Side-chain changes in a minibinder against smooth muscle myosin catalytic light chain

The target was a chordate smooth muscle myosin catalytic light chain.

Target sequence: ADFSDDRITECQEAFELFDRSAEGKVFLGQVGDILRALGQNPTNGDVTKVLGNPPKEELATKQVSFSEFLPMLAQIERQTEHGSYEDFVEGLRVFDKENNGKIMGAELRHVLSTLGEKMSEEEVEESLLQGQQDPNGCIHYEEFSKYLLEG

Starting binder sequence: MSEEELERKLRKRRRRRDIKAFIRMLLMIFIQVQRELLREEGFDLSDEEDYEEFIERATEVAKERIDANPGLQRFMDYVEEEEEDDD

Folding the sequences together gives this model.
């Protein structure tokens, strides 16, 4: 797969979060979760196929390395029409009640801090939203979606 | 710039990158839940009460999925530990 260095780093960071033993491997049963965390929306059947149709017992026992995971991600990306950019824009548009290309930064900040309850709204602001809001506190979410996908 | 100052700046840059990646994952889960709710339930997002109910419901369902995901819980613990080193 021809992933950029930044994309590879992003994928490795996500992979490592599921690597419970820190041995550089995850179980087959975790691959679908990692793919979805990286913005893919494969069906369970798609995941099963990319894993090679393993017996159910192997999902909890067989492991894959990051180097083995990357081709699986690449295959899923080629087989689905989900673009991470288009997904973010569509999802953020839900907050755009005036349909003017802008959403309230405060509302997004509140949702994200609720989902990641160990992060305060200040941390979300400082780590993600700082510099991404106009003087009225609005996020131009098409540009913001590109920012989200930058490494 | 001293080596110590450089290392501190690199740690802060890495921390912000990690948090950004984490938030991207949270947002994608939220978006997946949005799609499911819109498919399964009749919300009129132009109506203010329906909009507020939809956002609240999507947030609740997404949070349940995030709380049930061991990898994301490990990342949330990691983020909490890095915040404590901000001093």
């Amino acid at each position: 797969a021809d992933f950029s260095d930044d994309r590879i780093t992003e994928c490795q960071e996500a992979f490592e979060l599921f690597d419970r033993s820190a041995e550089g491997k995850v179980f087959l049963g975790q691959v679908g979760d990692i793919l979805r965390a990286l913005g893919q929306n494969p069906t369970n059947g798609d995941v099963t196929k990319v894993l090679g149709n393993p017996p159910k017992e192997e999902l909890a026992t067989k492991q894959v390395s990051f180097s083995e995971f990357l081709p699986m991600l690449a295959q899923i990306e080629r087989q689905t029409e989900h673009g991470s950019y288009e997904d973010f824009v569509e999802g953020l548009r839900v907050f755009d009640k005036e349909n003017n290309g802008k959403i309230m930064g405060a509302e997004l900040r509140h949702v994200l801090s609720t989902l990641g309850e160990k992060m305060s709204e200040e941390e979300v602001e400082e780590s993600l939203l700082q510099g991404q809001q106009d003087p009225n506190g609005c996020i131009h979410y098409e540009e913001f979606s590109k920012y989200l996908l930058e490494g | 710039m001293s080596e110590e100052e450089l290392e501190r700046k690199l740690r802060k840059r890495r921390r912000r990158r990690d948090i950004k990646a984490f938030i991207r994952m949270l947002l994608m889960i939220f978006i997946q839940v949005q799609r499911e709710l819109l498919r399964e339930e009749g919300f009129d997002l132009s109506d203010e009460e329906d909009y507020e109910e939809f956002i609240e419901r999507a947030t609740e369902v997404a949070k349940e999925r995030i709380d049930a995901n061991p990898g994301l819980q490990r990342f949330m613990d990691y983020v909490e530990e890095e915040e404590e080193d901000d001093d």

None of these binders was made or assayed, and all structures and effects on binding are predictions.

The first candidate changed binder Glu48 to Tyr in helix 2, removing a salt bridge to target Lys97. Predicted binding was about the same, and the starting design remained the baseline. The tyrosine found no lasting partner, suggesting that the bridge was dispensable.

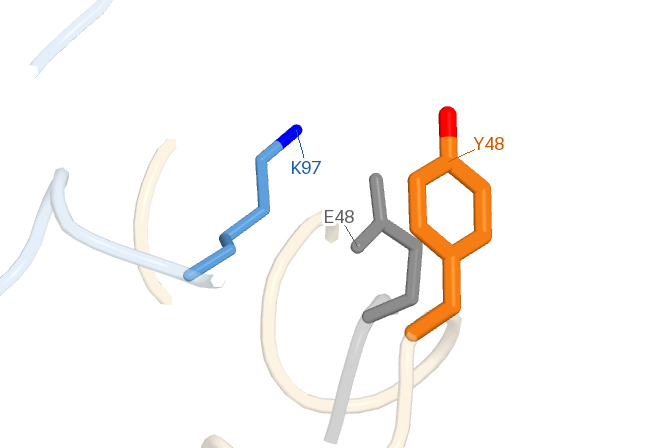
Binder Glu48 to Tyr beside target Lys97, with the old side chain gray, the new one orange and the target blue. Each close-up shows one of several predicted models, with close polar atoms joined by dashes; the text goes by what most predictions agree on, which may be fewer bonds.

In helix 3, binder Gly71, which only grazed target Phe18, was changed to Asp. The modelled interface held level, and the change was not kept. Asp71 lay against target Phe18, formed a salt bridge with Arg20 and hydrogen-bonded to Gln30, but repulsion from target Asp33 may have offset these gains.

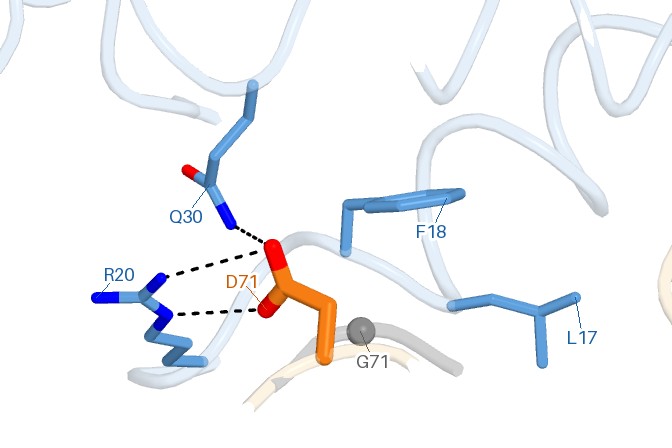
Binder Gly71 to Asp, with target Leu17, Phe18, Arg20 and Gln30.

Binder Thr59 to Tyr replaced a helix 2 residue that rested on target Thr114. The modelled interface deteriorated sharply, and threonine was retained. Tyr59 touched target Val111 as well as Thr114, while binder Arg24 lost contact with target Phe88 and binder Tyr51 lost interactions with target Phe95 and Glu107. The ring was probably too bulky for this site and disturbed the wider fit.

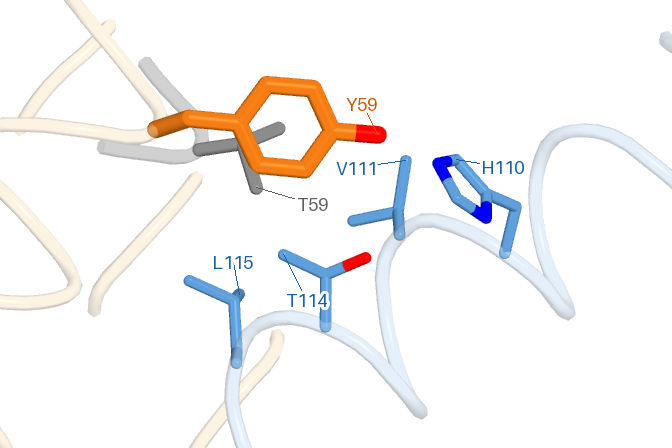
Binder Thr59 to Tyr, with target His110, Val111, Thr114 and Leu115.

Binder Ala21, in helix 1, had no consistent contact with the target and was changed to Ile. Predicted binding hardly moved, so the baseline stood. Ile21 reached target Ala37, apparently too small a hydrophobic gain to matter.

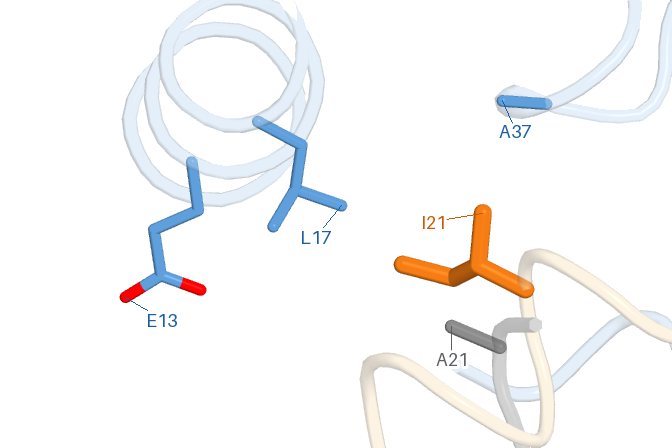
Binder Ala21 to Ile, with target Glu13, Leu17 and Ala37.

Binder Glu48 to Arg reversed the charge of the residue paired with target Lys97. The change was predicted to be neutral and was set aside. Arg48 placed a positive charge near the lysine without evident cost, again suggesting that this pairing contributed little.

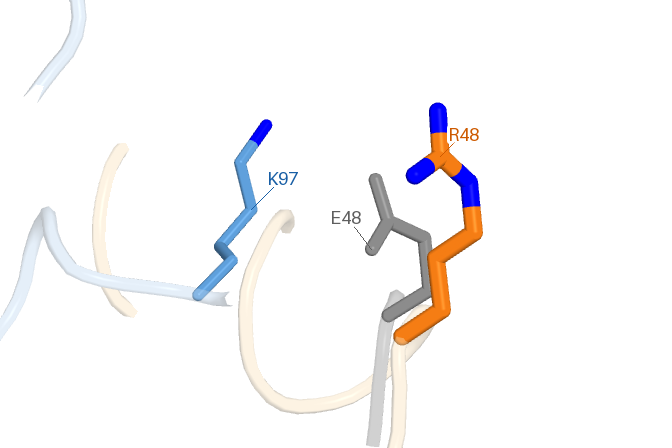
Binder Glu48 to Arg, with target Lys97.

The next candidate changed binder Glu80 to Gln in helix 3, where the acid formed a salt bridge with target Lys118. The modelled interface neither improved nor deteriorated, and Glu80 stayed. The glutamine lay against Lys118 and hydrogen-bonded to its backbone, plausibly an even exchange for the charge pair.

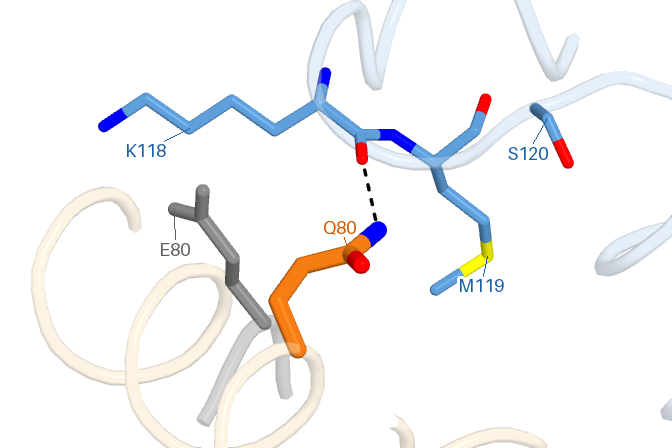
Binder Glu80 to Gln, with target Lys118, Met119 and Ser120 and the old binder overlaid on the new pose.

Binder Phe54 to Leu shrank a helix 2 side chain that leaned on target Val94. Binding was predicted to be similar, and the change was dropped. Leu54 only brushed the valine, so close packing there seemed unnecessary.

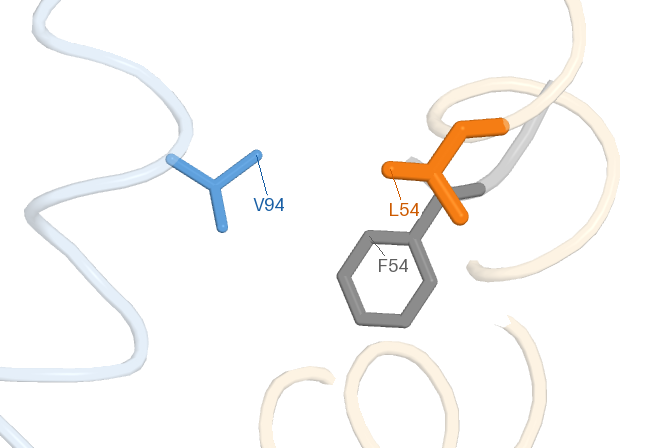
Binder Phe54 to Leu, with target Val94.

In helix 1, binder Ile19, which touched target Ser127, was changed to Phe. This was predicted to improve binding, and the candidate became the baseline. The ring kept the Ser127 contact and extended to target Met119, Glu123 and Leu128. Fuller coverage of this partly hydrophobic surface probably outweighed the loss of a salt bridge between binder Arg15 and target Glu123.

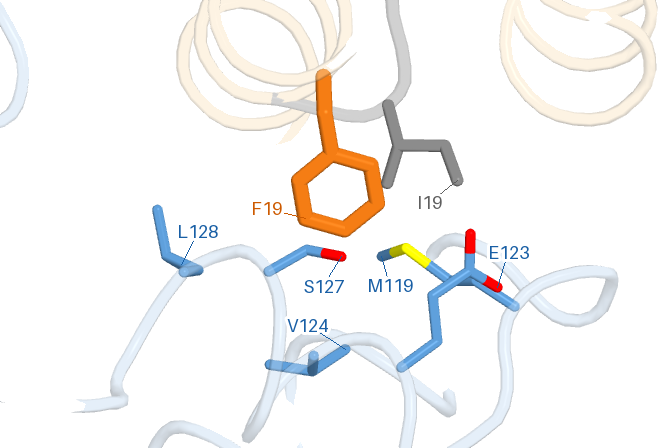
Binder Ile19 to Phe, with target Met119, Glu123, Val124, Ser127 and Leu128.

Binder Tyr51 to Arg removed a helix 2 ring that lay against target Phe95, Lys97 and Glu107 and hydrogen-bonded to that glutamate. The modelled interface was on a par with the Phe19 baseline, which was retained. Arg51 still touched Lys97 and hydrogen-bonded to the backbone of target Val94, perhaps compensating for the ring.

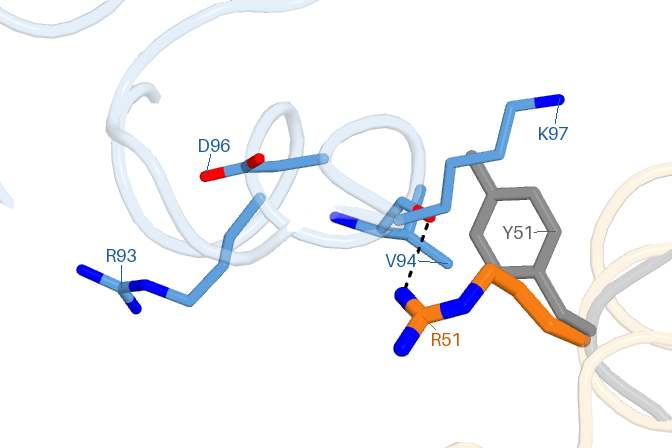
Binder Tyr51 to Arg, with target Arg93, Val94, Asp96 and Lys97 and the old binder overlaid on the new pose.

Binder Arg74, in helix 3, sat against the similarly charged target Arg20 and was changed to Trp. Predicted binding was essentially unaltered, and arginine stayed. The tryptophan made no persistent contact, so any relief from repulsion may have been cancelled by lost packing.

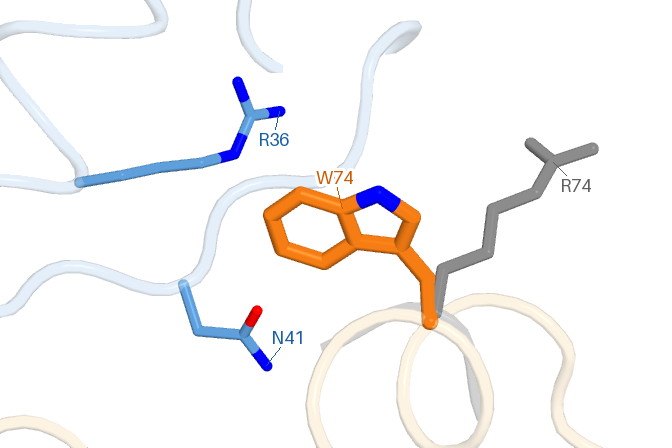
Binder Arg74 to Trp, with target Arg36 and Asn41 and the old binder overlaid on the new pose.

Binder Glu48, which had no stable partner in the model of this baseline, was next changed to Trp. The modelled interface was comparable, and the change was not adopted. Trp48 also failed to engage the target, consistent with a position that tolerated very different side chains.

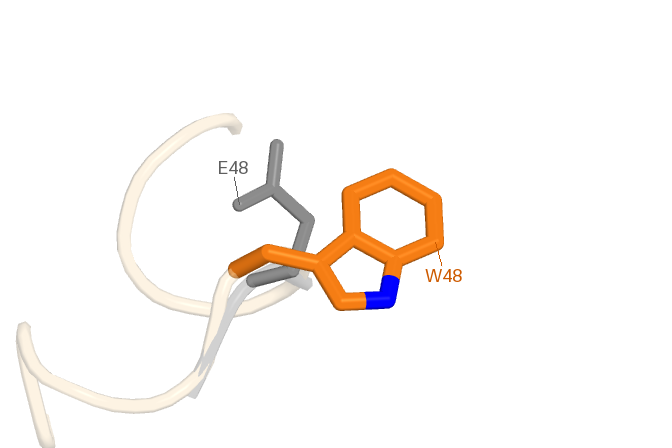
Binder Glu48 to Trp, with the old binder overlaid on the new pose and no target residue near enough to draw.

Binder Glu83 to Val removed a helix 3 acid that pressed against another acid, target Glu123. No real shift in binding was predicted, and the baseline was unchanged. Valine scarcely reached Glu123, suggesting that removing the repulsion was not enough when packing was lost with it.

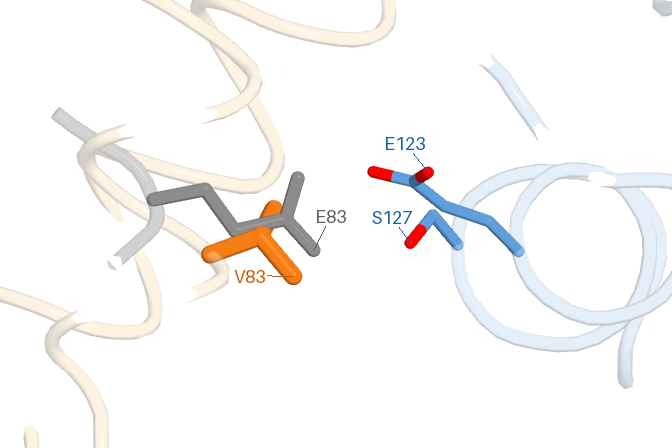
Binder Glu83 to Val, with target Glu123 and Ser127.

Binder Glu80, which in this baseline also lay near target Glu123, was shortened to Asp. The modelled interface fared about the same, so glutamate was kept. Asp80 remained close to Glu123, presumably leaving the repulsion in place.

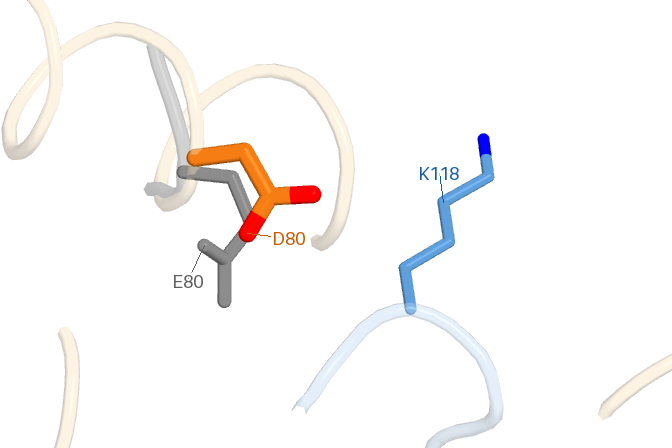
Binder Glu80 to Asp, with target Lys118 and the old binder overlaid on the new pose.

Binder Arg35 to Ala truncated a helix 1 residue that formed salt bridges with target Asp87 and Glu90. The change was predicted to impair binding and was rejected. Alanine made no lasting contact, which suggested that this acidic patch needed a long, positively charged partner.

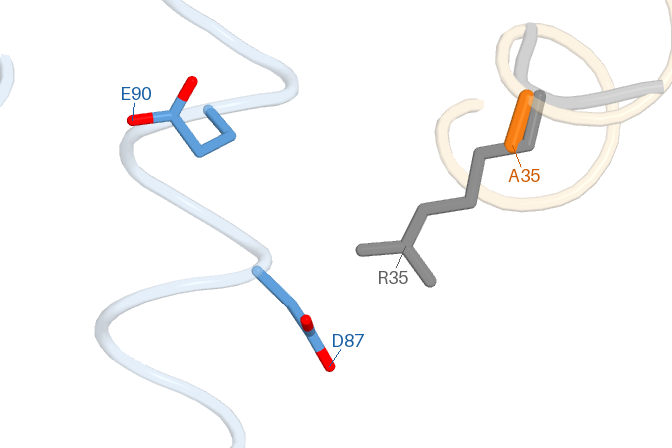
Binder Arg35 to Ala, with target Asp87 and Glu90.

Binder Glu83, still lying against target Glu123, was then changed to Tyr. The modelled interface improved, and Tyr83 joined Phe19 in the baseline. The tyrosine rested on Glu123 and hydrogen-bonded to target Glu126. Because valine had also removed the charge, the benefit probably came from doing so while preserving packing and adding a polar bond. Contacts also shifted around binder Met25 and Met28, but similar shifts had accompanied neutral changes.

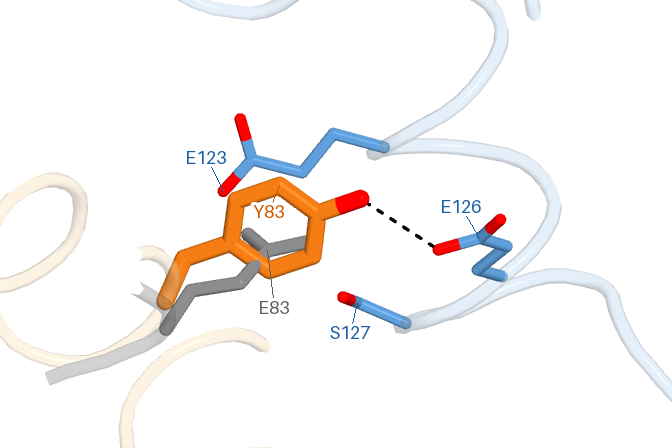
Binder Glu83 to Tyr, with target Glu123, Glu126 and Ser127 and the old binder overlaid on the new pose.

Binder Arg74 to Trp was repeated on this baseline, where the arginine only skimmed target Asn44. Predicted binding stayed level, and the change was not carried forward. This time Trp74 settled against target Phe18, an aromatic contact that apparently added little.

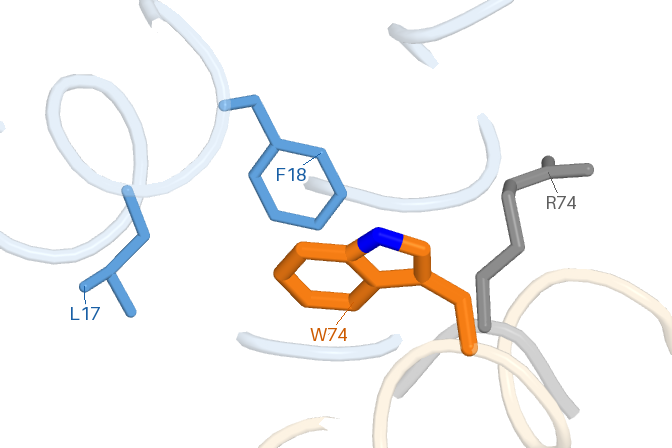
Binder Arg74 to Trp, with target Leu17 and Phe18.

Binder Tyr51 to Arg was also repeated, removing the ring's contacts with target Phe95, Lys97 and Glu107. The modelled interface showed no clear difference, and tyrosine was retained. Arg51 lay along target Val94 and Lys97 and hydrogen-bonded to the valine's backbone, while binder Ile55 also reached Val94. These contacts seemed to substitute for the old ones.

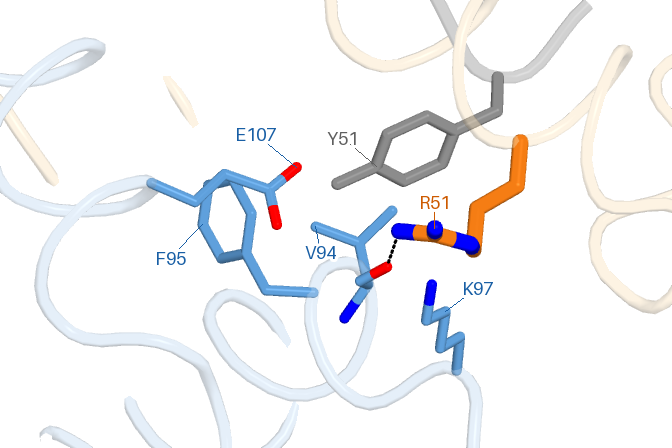
Binder Tyr51 to Arg, with target Val94, Phe95, Lys97 and Glu107.

The best design overall carried Ile19 to Phe and Glu83 to Tyr. It was predicted to bind better than the starting design, and its interface was modelled with confidence.

Final binder sequence: MSEEELERKLRKRRRRRDFKAFIRMLLMIFIQVQRELLREEGFDLSDEEDYEEFIERATEVAKERIDANPGLQRFMDYVEEEYEDDD

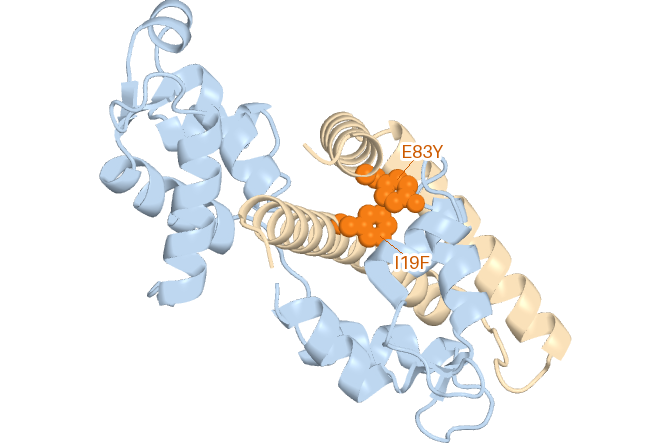
The final complex, with the target pale blue, the binder pale orange and the side chains that differ from the start as orange spheres.

For this target, the predictions favored a hydrophobic face on binder helix 1, where Phe22, Ile23, Leu26, Leu27, Phe30 and Ile31 covered target Phe88, Phe95, Val111, Leu112, Leu115, Met119 and Leu128. That core was never varied, so its role was inferred from contacts alone. Around it, the models preferred an aromatic ring at binder position 19 against target Met119 and Leu128, an uncharged ring able to hydrogen-bond at position 83 beside target Glu123 and Glu126, and a long basic side chain at position 35 facing target Asp87 and Glu90.

The predictions argued against truncating binder Arg35 and, most strongly, against a bulky ring in place of the compact Thr59. Binder positions 21, 48, 51, 54, 71, 74 and 80 tolerated the changes tried without benefiting from them, so a new contact alone was a poor guide to better predicted binding.